# Tuning a helical minibinder against a mycobacterial thioesterase family protein

The target, a thioesterase family protein from Mycobacterium (possibly one domain of it): MSGDLIDGNGHMNVLHYLDFGSAAADALVRQIGIDDAYRVDRQLGVFTVEHHLRYYSELIEHDIVDVYARVLERSPKVVHLMSFTVDRRRERLSGTLEIVLVHVDLARRRPVAMPTDIAAGFDEHIAHSSALGWPAPVCGAMGVRR

The starting binder, a 90-residue minibinder: QKKKLNFSESFKILKELLKELKEKGKEAVKNGDIDKLEKFRNLAFSVIGAGFGGAANVENEEAFKELIKLADEMEKEYEELYKELKKKLQ

The site spans a β-sheet face (target Tyr68, Phe84 and Val86, edged by Arg88 and Glu91), a helix running through target Glu124 to Leu132, and a loop carrying target Trp134 to Pro137. The binder meets it with three helices.

Every structure and outcome here comes from computation, and no affinity is measured. Each mutant is compared with the parent, the best design so far, and its mutations are carried forward only if it outranks that parent. All mutations are in the binder.

## Around the sheet face

Is Ser10Asp + Phe52Tyr + Asp72Asn tolerated without loss of affinity? No, affinity is predicted to fall. Asp10 still hydrogen-bonds to target Trp134, and Tyr52 in helix 2 keeps the phenylalanine's partners. In helix 3, Asn72 trades a salt bridge with target Arg88 for a hydrogen bond, while binder Ser46 loses its backbone hydrogen bond to target Ser129. Any of the mutations could be responsible.

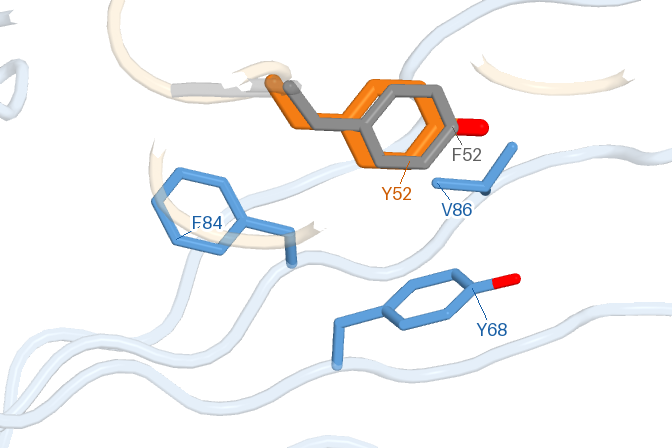
Phe52Tyr beside target Tyr68, Phe84 and Val86, with the old side chain gray, the new one orange and target residues blue. In every panel, a dashed line is a polar contact in that particular model; the discussion ignores those that don't recur across predictions.

If the parent acquires Gly53Val, which way does binding move? Sharply downward, in the prediction. Gly53 in helix 2 only grazes target Phe84, Pro135 and Pro137, and the mutant cannot be placed with confidence. A branched side chain probably does not fit here, or the backbone needs glycine's flexibility.

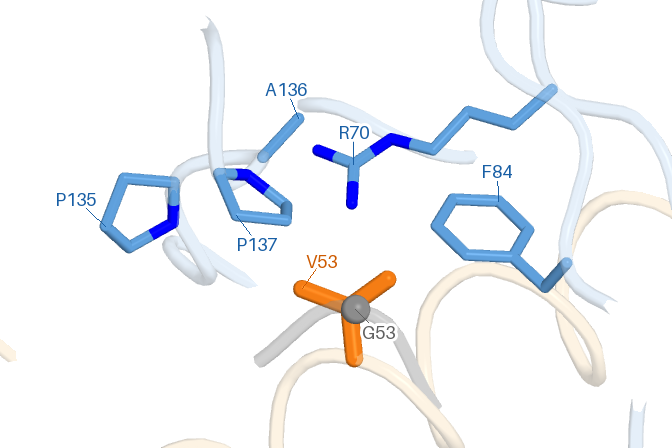
Gly53Val with target Phe84, Pro135 and Pro137.

So if I introduce Leu43Gly + Phe52Ala + Ala56Asn, does binding go down? Yes, predicted binding drops. Leu43 lies against target Glu124, His125 and His128, Phe52 against the sheet, and Ala56 against target Tyr56. None of their replacements holds a steady contact. Removing nonpolar surface from several parts of helix 2 is the likely cost.

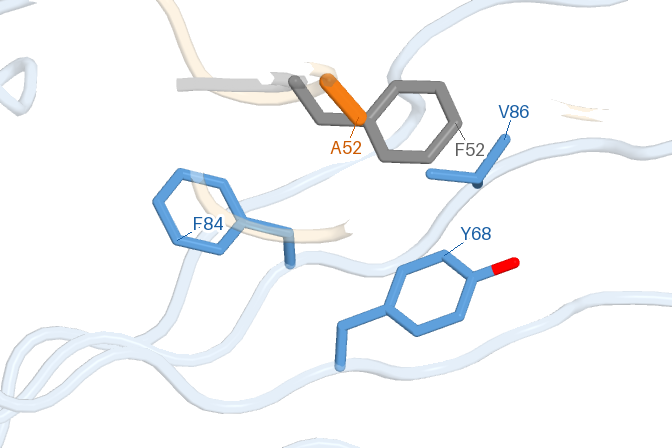
Phe52Ala with target Tyr68, Phe84 and Val86.

Relative to the parent, is Asp72Glu a tighter or a looser binder? Looser, as modelled. The longer acid keeps the salt bridge to target Arg88 and adds packing. Binder Glu75 now pairs with Arg88 too, but also approaches the like charge of target Asp66. Crowded acids may offset the gains, though the contacts do not settle it.

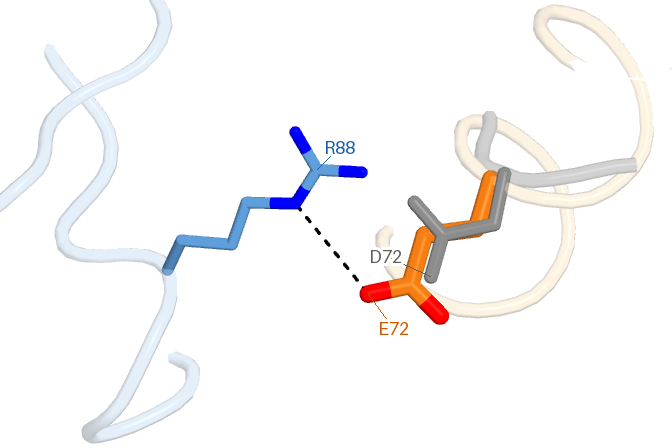
Asp72Glu with target Arg88.

Can the parent take Leu21Val + Ala71Gln without losing affinity? No, a large loss is predicted. In the parent, Leu21 of helix 1 rests on target His128 and Ala71 of helix 3 on target Tyr68, but the mutant has no reliable pose. Valine may fall short, or glutamine may crowd the tyrosine.

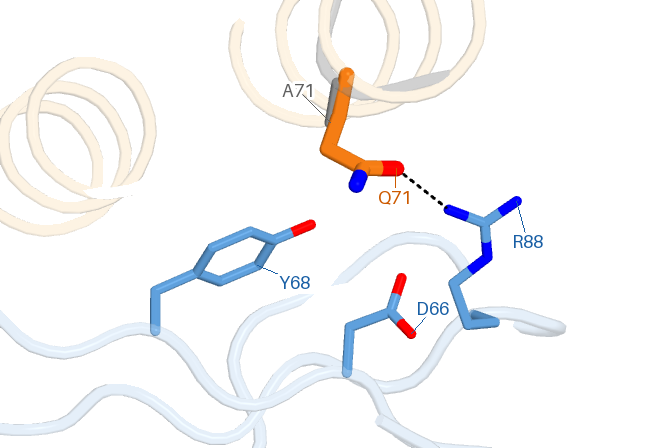
Ala71Gln with target Asp66, Tyr68 and Arg88.

## Along binder helix 2

Suppose the parent gains Ala50Asp + Gly51Tyr + Asn57Tyr: where does binding go? Steeply down, most likely. Ala50 sits against target Arg70 and Ser129, Gly51 brushes target Leu132 and Trp134, and Asn57 hydrogen-bonds to the backbone of target Pro135. No dependable complex emerges for the mutant. Burying a charge or adding bulky rings could each disrupt this close approach.

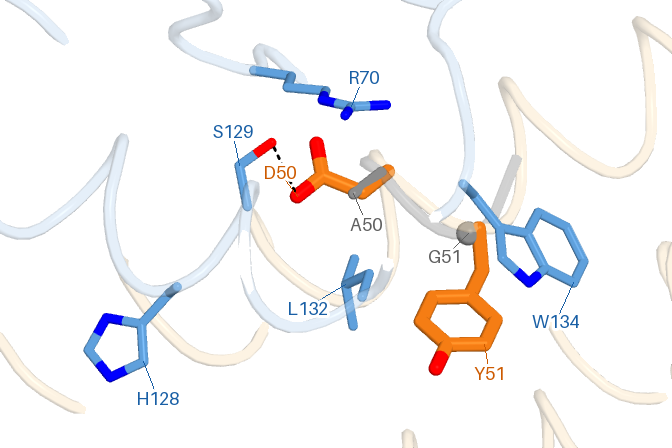
Ala50Asp + Gly51Tyr with target Arg70, Ser129, Leu132 and Trp134.

If I make Asn57Ala alone, does binding go down? No, it is predicted to hold steady. Alanine gives up the hydrogen bond to target Pro135 and the contact with Pro137, and simply leans on Pro135. That hydrogen bond appears dispensable, perhaps because water can replace it.

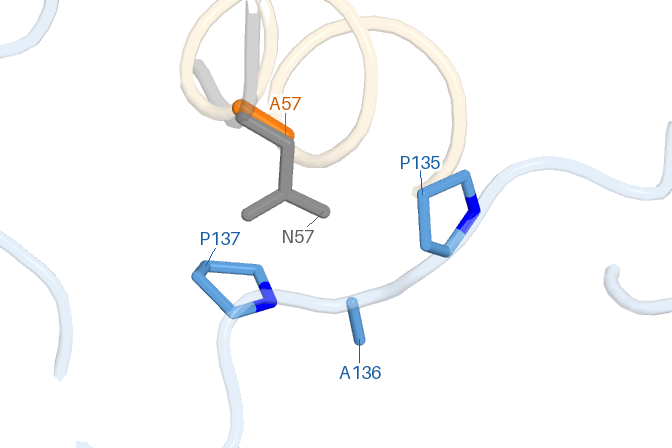
Asn57Ala with target Pro135, Ala136 and Pro137.

Is Gly49Ala + Asn57Lys tighter or looser than the parent? Tighter, by prediction, and it becomes the new parent. Gly49 scarcely reaches target Tyr68 and Phe84, whereas Ala49 nestles against both, plus target Ala69 and Arg70. Lys57 loses the hydrogen bond and only skims the loop. The added methyl plausibly fills a hollow and steadies the helix, although it is not tested alone.

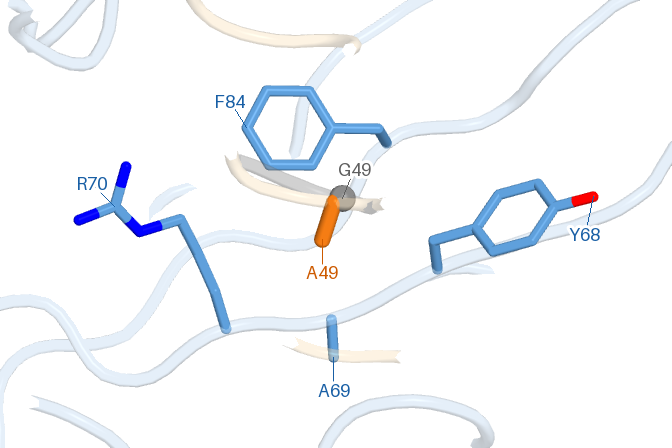
Gly49Ala with target Tyr68, Ala69, Arg70 and Phe84.

Is Phe45Leu + Ser46Thr + Gly51Phe tolerated? Yes, with predicted affinity about unchanged. Leu45 stays on target Tyr68, Thr46 keeps the hydrogen bond to target His125 while adding packing, and Phe51 reaches target Leu132 and Trp134. The extra contacts bring no net gain, but position 51 can evidently hold a ring in this setting.

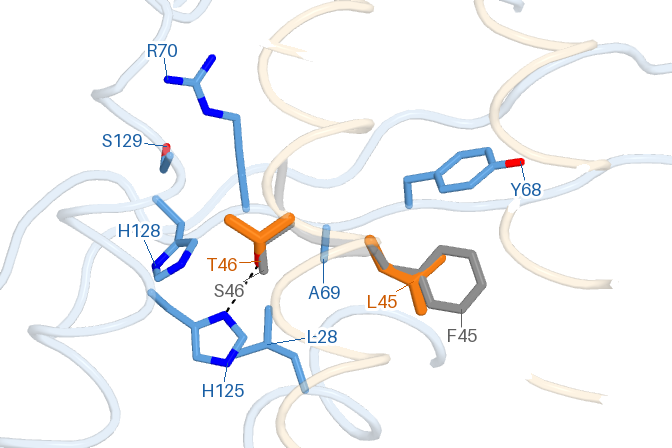
Ser46Thr + Phe45Leu with target Tyr68, His125, His128 and Ser129.

## Binder helix 1 and the flanks

With Ser10Ile + Lys39Arg + Ile68Val, which direction would binding move? Far downward, the prediction says. Ile10 still touches target Trp134 but cannot make serine's hydrogen bonds to it or to the backbone of target Leu132. Arg39 preserves the salt bridge with target Glu124. The shorter Val68 pulls back from target Val86 and Glu91. Positions 10 and 68 are therefore the likelier causes.

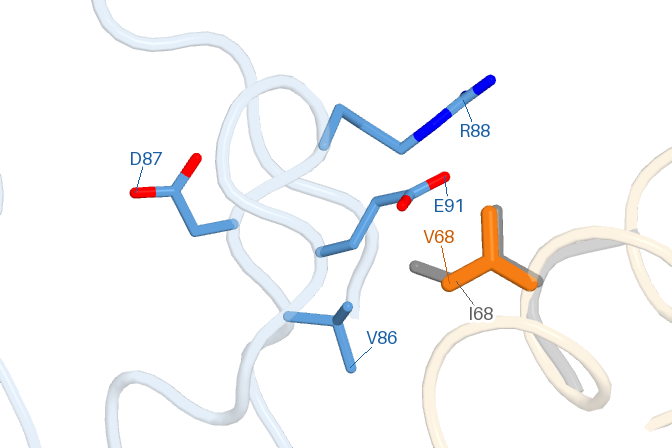
Ile68Val with target Val86, Arg88 and Glu91.

Does binding go down if I introduce Asn6Asp? No, modelled binding stays level. Asn6, in the loop before helix 1, only brushes target Trp134, and aspartate makes no lasting contact. Binder Ser10 also loses its bond to the target Leu132 backbone, apparently at little cost.

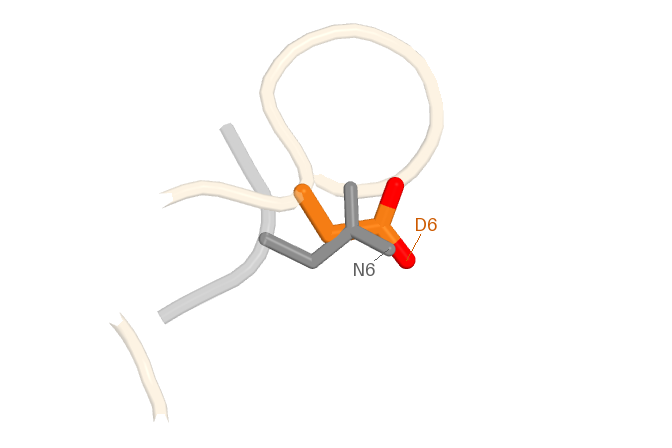
Asn6Asp, with no target residue near enough to draw.

Is Leu17Val a tighter or a looser binder? Neither, as its predicted affinity roughly matches the parent's. In this parent Leu17 lightly touches target His128, Ala131 and Leu132, and valine grazes only His128. There seems to be little packing to lose.

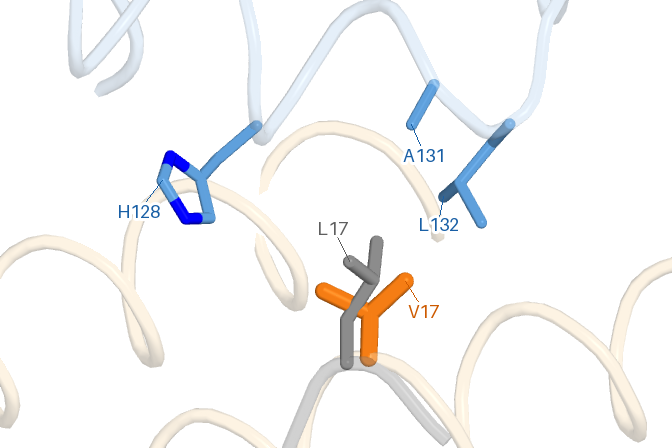
Leu17Val with target His128, Ala131 and Leu132.

## The central nonpolar contacts

Is Phe52Met tolerated without loss of affinity? Yes, predicted affinity even improves, and this mutant becomes the parent. Methionine keeps target Tyr68 and Val86 but lets go of Phe84. The contacts alone do not explain the gain; a flexible, unbranched chain may settle onto the sheet more easily than a rigid ring.

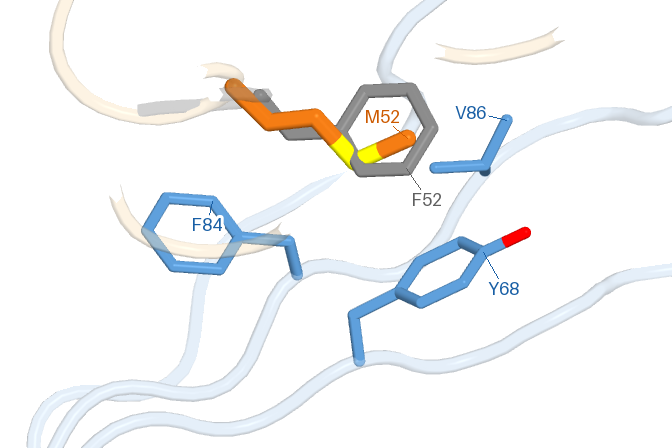
Phe52Met with target Tyr68, Phe84 and Val86.

If the parent acquires Asn42His + Val47Asp + Ile48Tyr, which way does binding move? Probably nowhere, since the prediction stays flat. His42 remains on target Gln31, Tyr48 remains on target Tyr68, and Asp47 adds a hydrogen bond to target His128. Meanwhile binder Met52 leaves target Val86 and binder Ala71 leaves target Tyr68, so gains and losses may cancel.

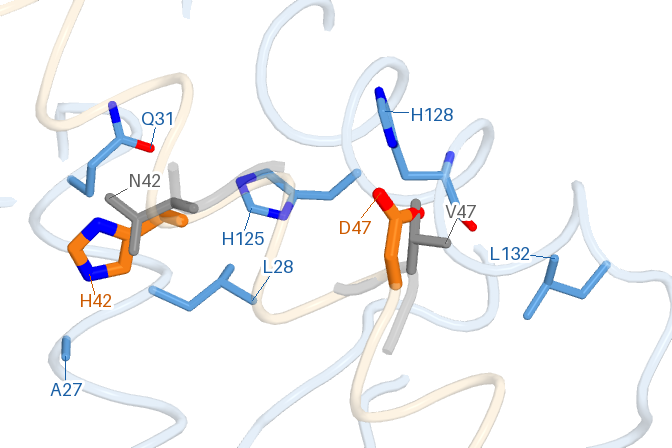
Asn42His + Val47Asp with target Gln31, His125 and His128.

So if I introduce Phe7Leu + Leu43Ala + Met52Leu, does binding go down? Yes, a steep drop is predicted. Leu7 stays on target Trp134, but Ala43 loses target Glu124 and His125, and Leu52 loses target Val86. The salt bridge from binder Lys39 to target Glu124 also disappears. Weakening the grip on helix and sheet together probably accounts for the fall.

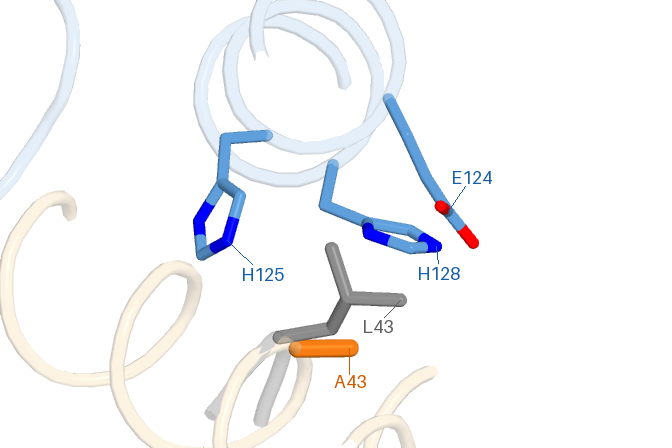
Leu43Ala with target Glu124, His125 and His128.

## The polar rim

Compared with the parent, is Lys39Gln + Ile68Glu tighter or looser? Much looser, as computed, with no trustworthy pose. Glutamine cannot form Lys39's salt bridge to target Glu124. Glutamate would put a negative charge where Ile68 packs on target Val86 and the acidic Glu91. Either change could be costly.

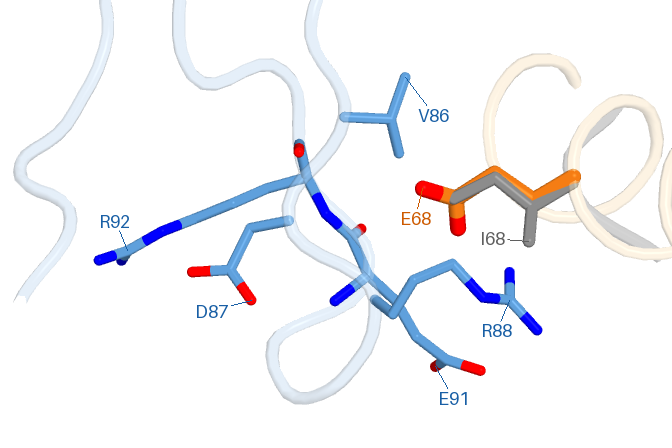
Ile68Glu, laid onto the parent's pose, with target Val86, Arg88 and Glu91.

Does affinity survive Glu38Leu + Ala56Leu? No, some is predicted to be lost. Position 38 only skims target Gln31 either way. Leu56 packs on target Phe84 and Leu93, where alanine merely brushes Leu93, but binder Ile48, Lys57 and Lys65 lose their packing on target Tyr68, Pro137 and Glu91, respectively. The added bulk may nudge the binder out of position.

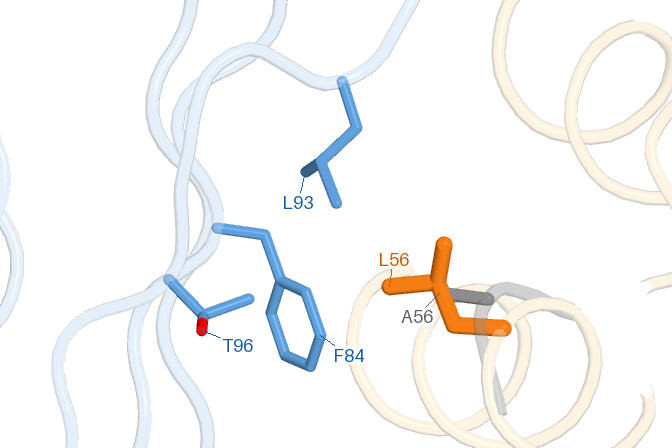
Ala56Leu with target Phe84 and Leu93.

Were the parent to gain Gln1Gly + Asn42Ala + Glu75Arg, where would binding move? Upward, according to the prediction, making this the new parent. Position 1 stays clear of the target, and Ala42 keeps the contact with target Gln31. Glu75 has no steady partner, whereas Arg75 hydrogen-bonds to target Tyr68, despite lying near the like charge of target Arg88. That bond and alanine's preference for helices may both help.

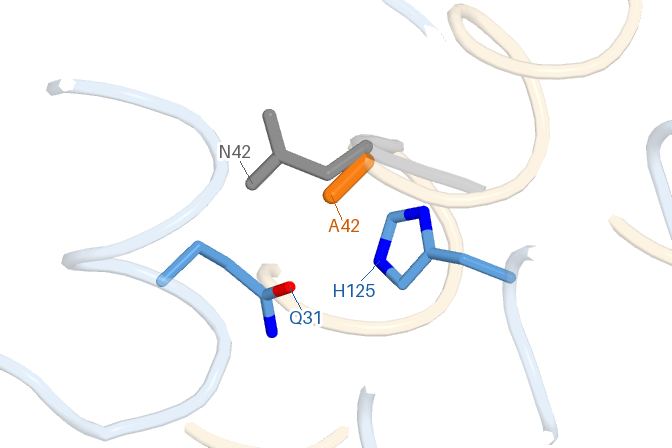
Asn42Ala with target Gln31 and His125.

If I introduce Asp72Arg, does binding go down? No, it is expected to hold steady. Asp72 pairs with target Arg88 but sits near the acidic target Asp66. Arginine instead forms a salt bridge with target Glu91 and a hydrogen bond to the Arg88 backbone. This mixed rim seems to offer a partner for either charge.

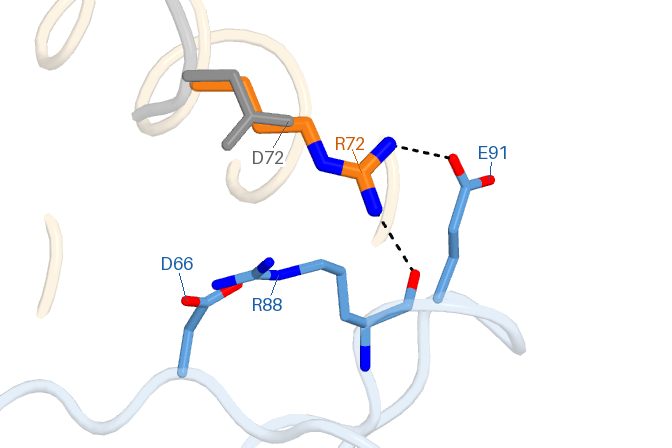
Asp72Arg with target Asp66, Arg88 and Glu91.

## What the target wants

The best design carries Gln1Gly + Asn42Ala + Gly49Ala + Phe52Met + Asn57Lys + Glu75Arg. It has a confident modelled interface and is predicted to bind far better than the start.

Its sequence: GKKKLNFSESFKILKELLKELKEKGKEAVKNGDIDKLEKFRALAFSVIAAGMGGAAKVENEEAFKELIKLADEMRKEYEELYKELKKKLQ

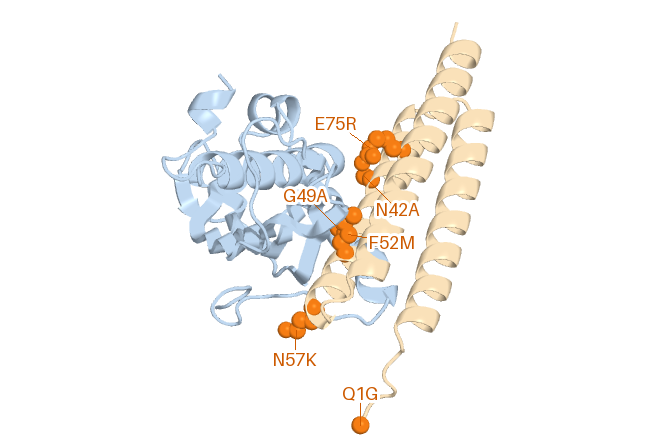
The final complex, with the target pale blue, the binder pale orange and side chains that differ from the start as orange spheres.

On the target's sheet, the predictions favor a close nonpolar fit: alanine at binder position 49, methionine at 52 and isoleucine at 68, covering target Tyr68, Phe84 and Val86. On the target's helix, they favor a full-sized leucine at binder position 43, a small hydroxyl side chain at 46 for target His125, and a positive charge at 39 for target Glu124. Binder Ser10 supplies a hydrogen bond to target Trp134, and binder Arg75 one to target Tyr68. Most of these preferences are inferred from combined mutations, with Met52 the only gain isolated.

The predictions argue against valine in place of binder Gly53 and glutamate in place of Asp72. Less directly, they discourage enlarging binder Ala50, Ala56 or Ala71, shrinking Leu43, and shortening or charging Ile68. Binder positions 6, 17 and 57 accept some change. Throughout, the predictions favor side chains that fit without disturbing their neighbors, and added contacts alone do not assure a gain.